Q: The target is an ACT domain-containing protein from unclassified Devosia: MPADVVVSNNLSEKFTVIEVSGLDRTGLLHSLTREISDLNLTIGSAHIGTYGEKAVDVFYVTDLTGQKIASKPRQRKIHAALLDVFNPKPVEERAKAVNS

The starting nanobody, numbered sequentially like the target, is: EVQLQASGGGLVQAGGSLRLSCAASGSKITGYEMAWYRQSPGKERELVAKSLLRFTDYADSVKGRFTISNDAAKNTVDLQMNSLKPEDTAVYYCNANPIGIGSAYLARSSVWGQGTQVTVSS

This is the structural model for those sequences.
Amino acid sequence: MPADVVVSNNLSEKFTVIEVSGLDRTGLLHSLTREISDLNLTIGSAHIGTYGEKAVDVFYVTDLTGQKIASKPRQRKIHAALLDVFNPKPVEERAKAVNS
Amino acid sequence: EVQLQASGGGLVQAGGSLRLSCAASGSKITGYEMAWYRQSPGKERELVAKSLLRFTDYADSVKGRFTISNDAAKNTVDLQMNSLKPEDTAVYYCNANPIGIGSAYLARSSVWGQGTQVTVSS
Repeated sequence: MPADVVVSNNLSEKFTVIEVSGLDRTGLLHSLTREISDLNLTIGSAHIGTYGEKAVDVFYVTDLTGQKIASKPRQRKIHAALLDVFNPKPVEERAKAVNS
Repeated sequence: EVQLQASGGGLVQAGGSLRLSCAASGSKITGYEMAWYRQSPGKERELVAKSLLRFTDYADSVKGRFTISNDAAKNTVDLQMNSLKPEDTAVYYCNANPIGIGSAYLARSSVWGQGTQVTVSS
């Protein structure tokens, strides 16, 4: 059940809408909201739910000045960071394996 | 404040189709989880289908026969009902639950449209 993140600016007049879906797990919502905070986004509202067997969380966000996230590079950073919450094995984090 | 107007009910033969429409005003449907419920005489109101943006879910009894769809530009939520059976006879209600409360629904600000009668004859 693959994870998916969609960032859209055409669904709300005030907010950038971030749709997050994937396999539910303990701590997923906490991890998502922590990452959103670390990305310097303000959550105006959110919908937390389940559709079929997948978690579906939709966040309505702005930047810290209350504006939509218009920068495409920033949108791509948001997309990647939130997707990583579902895929905790990034290449850069495999190097420790052997404190030998 | 969102207001909902449901329409499209009527009398149809078994095996036929109807399309229900829920027009929303006062607020954009993209701020709500939208749903269709139905209530048959003597029974509890039951969820038929729900939709949030591109996500949909259905009661088992209607899967494969009913399709819920949102149209953000028209601010409407439709229920296409195909292969209708006499057991689908009910009053159908459109419902809007505001975003900002988790999946455990709080009845606050939940809004119901007027019912529209669907009657399926044998």

A: All structures and outcomes here are model-based predictions, untested by experiment.

Q: The first step makes F55W and T56H in the binder's CDR2, and I99E and G102L in CDR3. F55 rests on target S21, Y51 and V56, T56 grazes Y51, I99 lies against target A46, H47 and Y60, and G102 has no steady partner. What happens?

A: Predicted binding is improved, making this the running best. W55 keeps the old contacts, reaches target K54 and hydrogen-bonds to target E19. E99 meets target S45, H47 and Y60, and L102 lies against target I43, A46, I48 and F59. Added nonpolar contact may outweigh hydrogen bonds lost in CDR1, though no substitution can be credited alone.

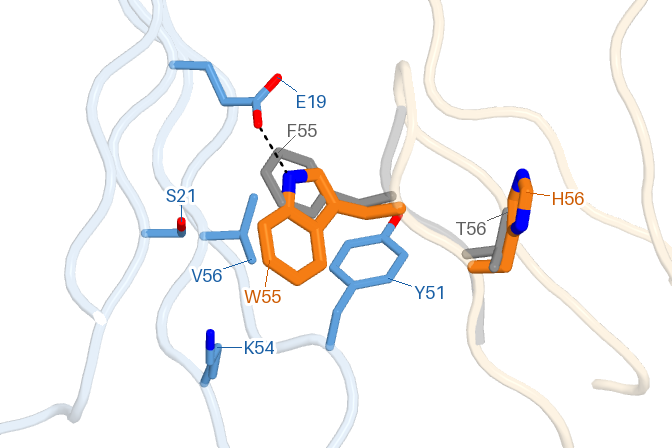
F55W and T56H are shown by target E19, S21 and Y51, with old side chains gray, new ones orange and target residues blue. Throughout, dashed lines are the polar contacts of just the one model drawn; the text counts only contacts that most of the models share.

Q: What about P98K, G100S and A104G in CDR3? P98 brushes target H47, G100 forms a backbone hydrogen bond with target A46, and A104 makes no lasting contact.

A: The modelled interface improves, and all three are kept. K98 and S100 only skim the target around S45, and G104 stays clear. Binder T30 gains packing against target L11 while binder L102 loses some of its own, so the contacts offer no clear explanation.

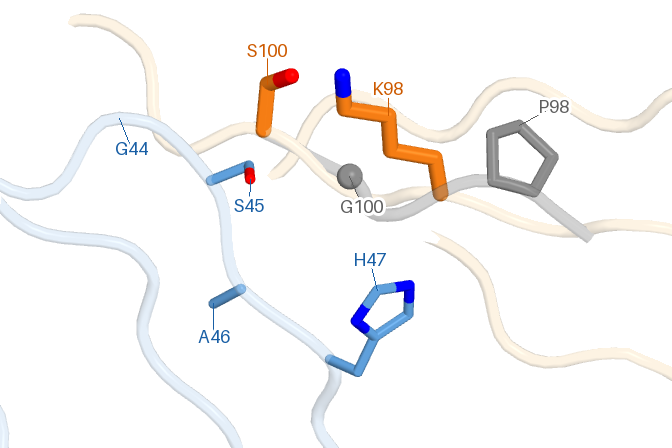
G100S and P98K are shown with target G44 to H47.

Q: Next come I101L, S103G and A107S, also in CDR3. Only I101 steadily touches the target, at I43.

A: These are predicted to be advantageous and carry forward. The binder shifts, and L101 lies against target E13 and K14, its backbone hydrogen-bonding to E13. G103 and S107 have no steady partners. Engaging this target loop may explain the gain.

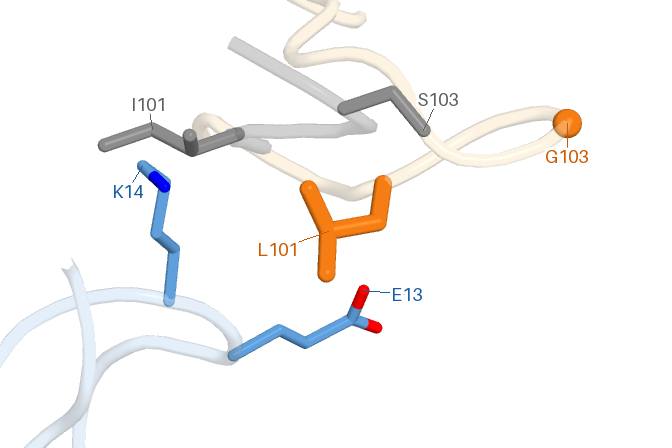
I101L and S103G are shown with target E13 and K14.

Q: How do G31R in CDR1, L52E in CDR2 and L106M in CDR3 fare? G31 grazes target L11 and Y60, L52 nestles against target H47, V58 and Y60, and L106 leans on target K14.

A: Predicted binding is sharply reduced, so the running best stands. The binder cannot be placed reliably. One plausible cause is putting a charge against the largely nonpolar strand surface that L52 covers.

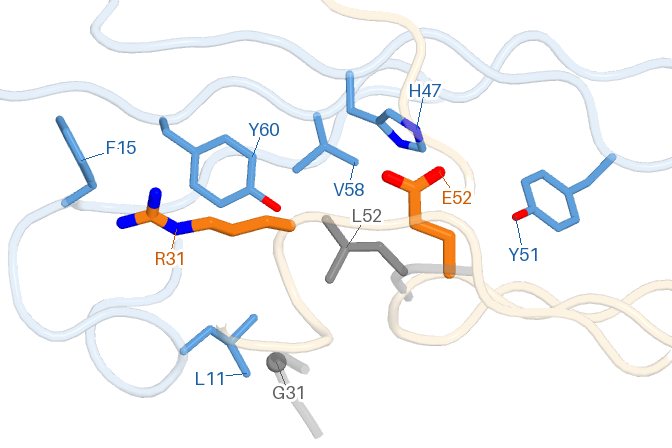
L52E and G31R are shown with target L11, H47, V58 and Y60.

Q: And L52M, L53F, R54K and E99Q? Beside L52 on that surface, L53 contacts target L11, E19 and V58, and R54 forms salt bridges with target D4 and E19. E99 now just brushes target F15.

A: The modelled interface deteriorates greatly, and none is kept. In a shifted pose, M52 and F53 retain some packing and Q99 reaches target H47 and I48, which binder W55 leaves. Binder K54 lacks the salt bridges, suggesting that lysine cannot replace arginine's broad guanidinium group here.

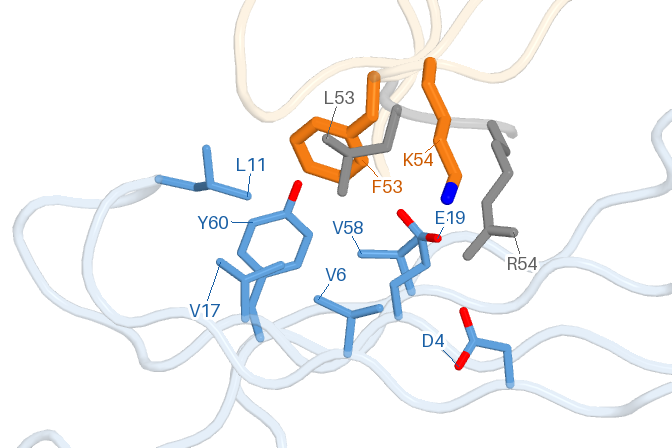
L53F and R54K are shown with target D4, L11, E19 and V58.

Q: What of R54F, H56I and E99W? R54 holds its salt bridges, E99 skims target F15, and H56 now rests on target Y51, hydrogen-bonding to it through the binder backbone.

A: They are predicted to be highly damaging and are dropped. No dependable pose emerges, perhaps because phenylalanine cannot pair with the target's acidic side chains.

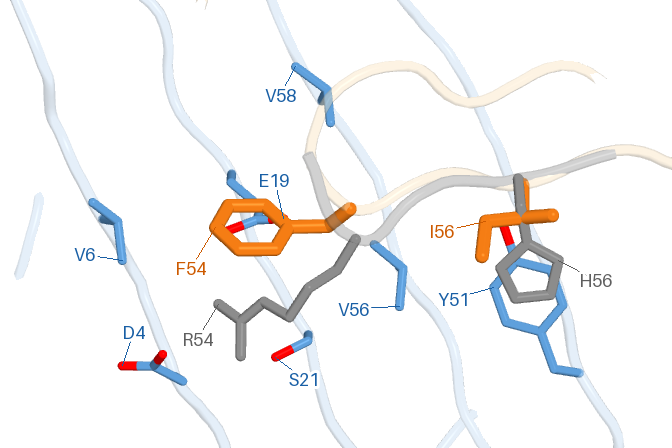
R54F and H56I are shown with target D4, E19 and Y51.

Q: Suppose the substitutions are G31S, E33Q and L52R. In CDR1, G31 lightly touches target L11 and Y60, and E33 grazes target H47. L52 covers target H47, V58 and Y60.

A: They are predicted to destabilize the complex severely, leaving the running best in place. The binding geometry is uncertain, but arginine probably suits leucine's nonpolar site poorly.

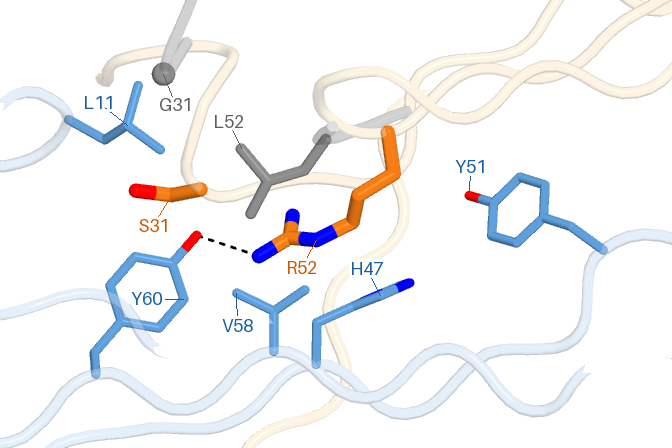
L52R and G31S are shown with target L11, H47, V58 and Y60.

Q: What follows from H56L and L101R? H56 lies against target Y51 and L101 against target E13 and K14, both also hydrogen-bonding through their backbones.

A: Predicted binding is reduced, though less steeply, and the pair is discarded. The binder moves, leaving L56 glancing off target Y51 and R101 off target I43 and G44. Binder R54 also loses some contact with target E19. New hydrogen bonds elsewhere apparently fail to compensate.

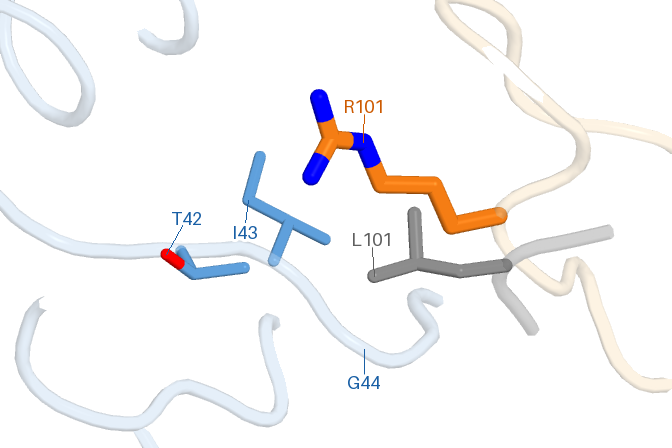
L101R is shown with target T42, I43 and G44.

Q: How about W55M, K98F and L106D? W55 now sits against target H47 and I48, hydrogen-bonding to the I48 backbone. K98 brushes target L11, and L106 rests on target K14.

A: The modelled interface deteriorates markedly, so these are left behind. No trustworthy placement is found. Methionine lacks tryptophan's flat ring and NH donor, which may contribute.

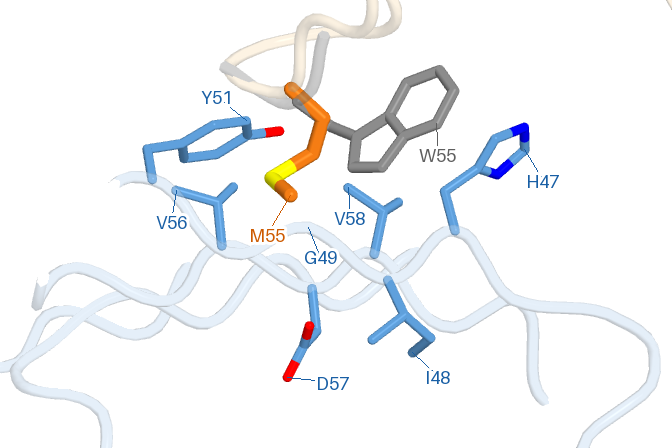
W55M is shown with target H47, I48 and Y51.

Q: And K50T with S51T, in CDR2? Neither old residue touches the target consistently.

A: The pair is predicted to stabilize the complex and joins the running best. Neither threonine makes steady contact, but binder E33 gains a hydrogen bond to target H47. These beta-branched residues may act indirectly, by supporting the strand leading into the CDR2 loop.

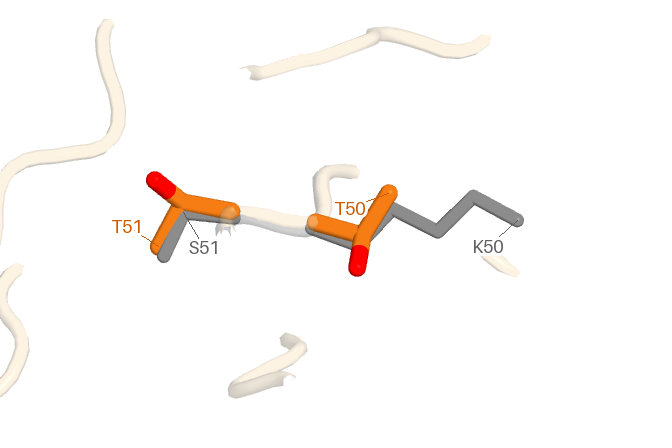
K50T and S51T are shown, with no target residue near enough to draw.

Q: What do T30Y, L52R and W55L do? T30, in CDR1, grazes target L11, while L52 and W55 share target H47 and its strand neighbours.

A: Predicted binding is greatly reduced, and the running best stays. Without a reliable pose the cause is uncertain, but charging position 52 while removing the tryptophan ring could disrupt their shared patch.

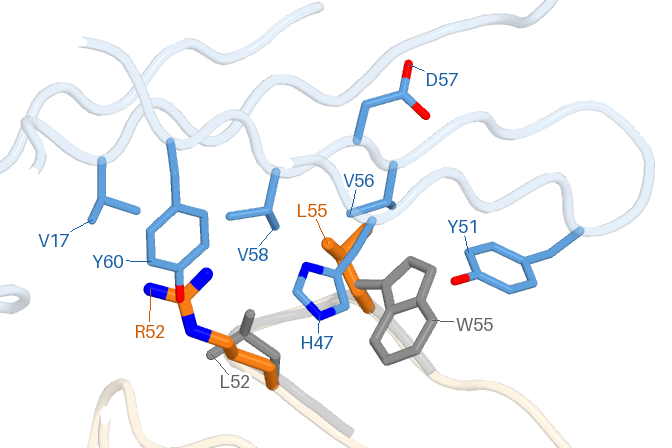
L52R and W55L are shown with target H47, V58 and Y60.

Q: Then L52A and E99Q? Both old residues now lean on target Y60, with L52 also against target H47 and V58.

A: This step is predicted to be very damaging and is not retained. The binder finds no convincing position. Alanine is probably too short to fill leucine's space, although E99Q may share the blame.

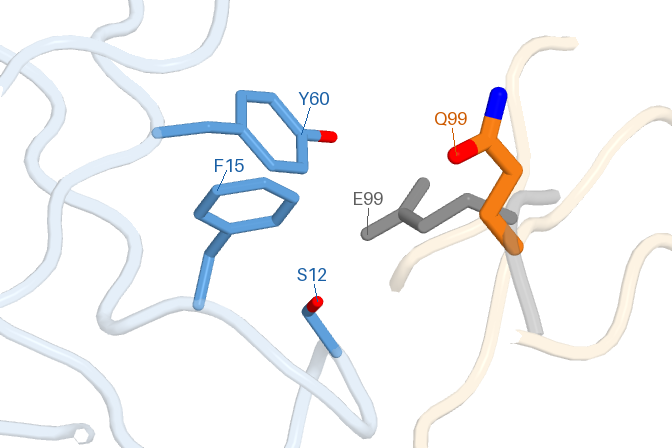
E99Q is shown with target S12, F15 and Y60.

Q: T50K, W55F, H56T and S100G restore starting residues. Binder T50 has no steady partner, W55 holds target H47 and I48, H56 holds target Y51, and S100 brushes target E13. What results?

A: The modelled interface deteriorates substantially, so the reversions are dropped. The pose shifts: binder K50 returns to target T50 and Y51, and F55 to target S21, Y51 and V56, while binder T56 and G100 make only faint contact. Losing tryptophan's bond to the target backbone and the packing of L52 against target Y60 may be what costs most.

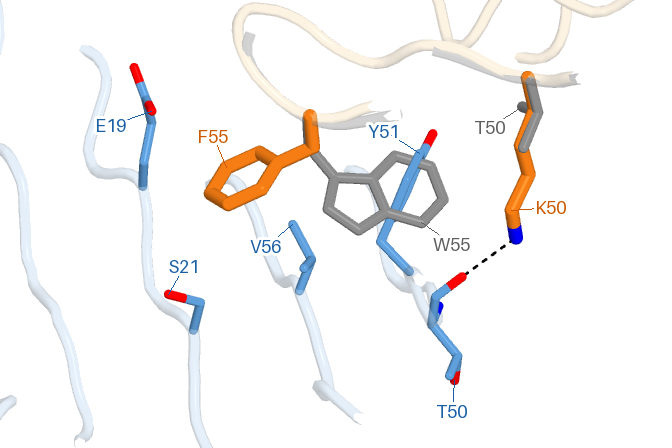
W55F and T50K are shown with target S21, T50, Y51 and V56.

Q: What about G31I, R54H and H56W? G31 skims target L11 and Y60, R54 pairs with target D4 and E19, and H56 sits on target Y51.

A: They are predicted to destabilize the complex strongly and are set aside. No clear pose results. Histidine, shorter than arginine and mostly neutral, is unlikely to preserve the salt bridges, and the other substitutions may cause crowding.

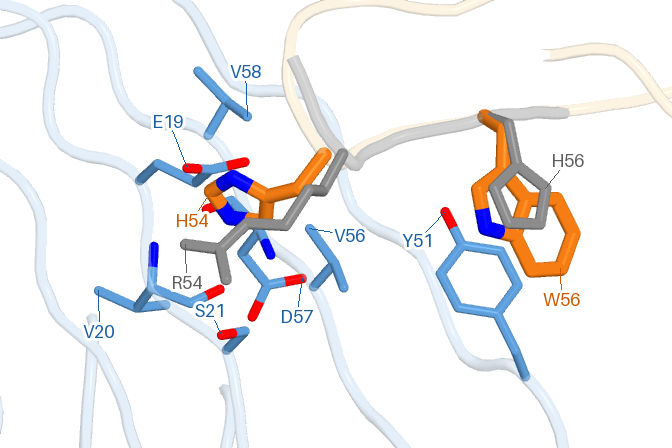
R54H and H56W are shown with target E19, S21 and Y51.

Q: And L52G, E99D and L101T? L52 covers target H47, V58 and Y60, E99 also meets Y60, and L101 engages target E13.

A: Predicted binding is much reduced, and nothing carries forward. The new contacts cannot be assigned with confidence, but every side chain shrinks, so lost packing is a reasonable guess.

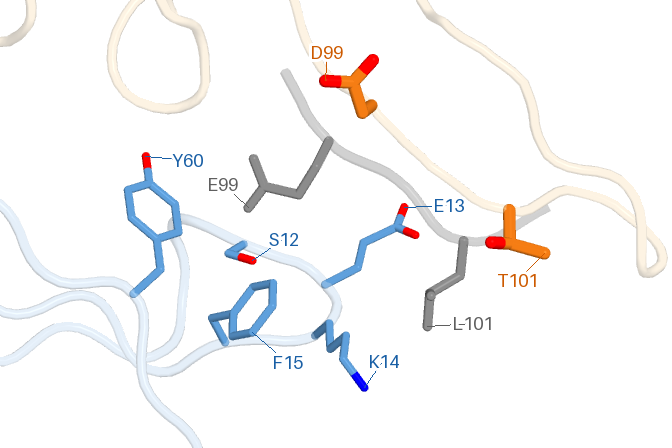
E99D and L101T are shown with target E13, K14 and Y60.

Q: How do T30R, R54Y and S100N turn out? T30 and S100 lightly touch target L11 and E13, respectively, and R54 bridges target D4 and E19.

A: They are predicted to be severely damaging and are rejected. Placement is again unreliable. Tyrosine cannot form the salt bridges, and an arginine at position 30 apparently offers no rescue.

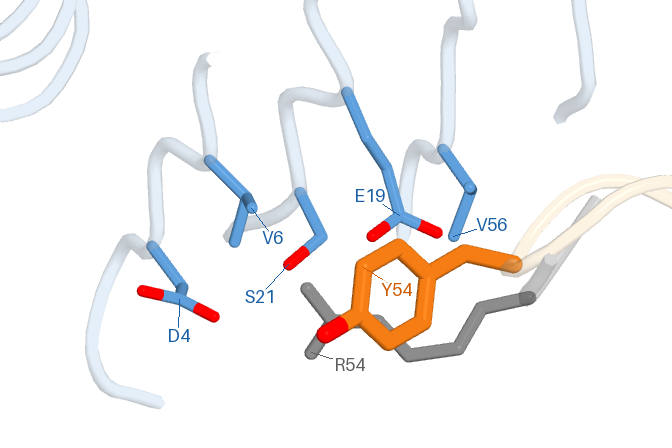
R54Y is shown with target D4, V6 and E19.

Q: Which design is best overall?

A: The one completed by K50T and S51T, which also carries F55W, T56H, P98K, I99E, G100S, I101L, G102L, S103G, A104G and A107S. Its predicted binding is greatly improved over the start, with moderate confidence in the interface. Its sequence is: EVQLQASGGGLVQAGGSLRLSCAASGSKITGYEMAWYRQSPGKERELVATTLLRWHDYADSVKGRFTISNDAAKNTVDLQMNSLKPEDTAVYYCNANKESLLGGYLSRSSVWGQGTQVTVSS

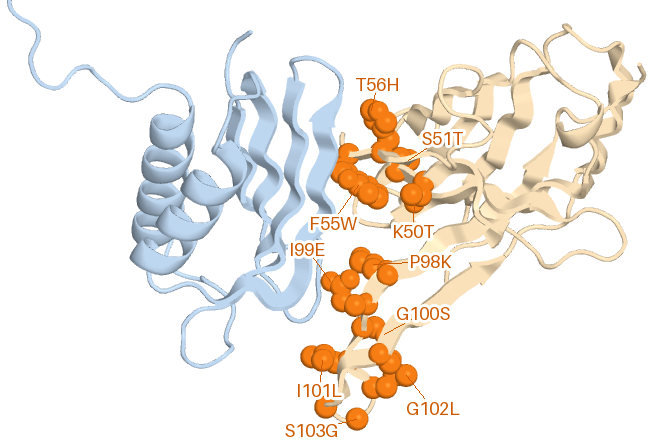
The final complex shows the target in pale blue, the binder in pale orange and the substituted side chains as orange spheres.

Q: What does this target want from a binder?

A: The predictions favor a CDR2 fitted to the target's strands: leucine at 52 against H47, V58 and Y60, leucine at 53 against L11, E19 and V58, and arginine at 54 pairing with D4 and E19. Tryptophan at 55 offers a ring for target H47 and a donor for the I48 backbone, while histidine at 56 rests on target Y51.

Around this core, they favor binder E33 hydrogen-bonding to target H47, E99 against target Y60, and leucines at 101 and 106 on the target's E13 to F15 loop, with threonines at 50 and 51 as likely indirect support. They disfavor charging or shrinking position 52, replacing R54 and giving up W55, although each of these changes appears only alongside others, so its individual cost is inferred.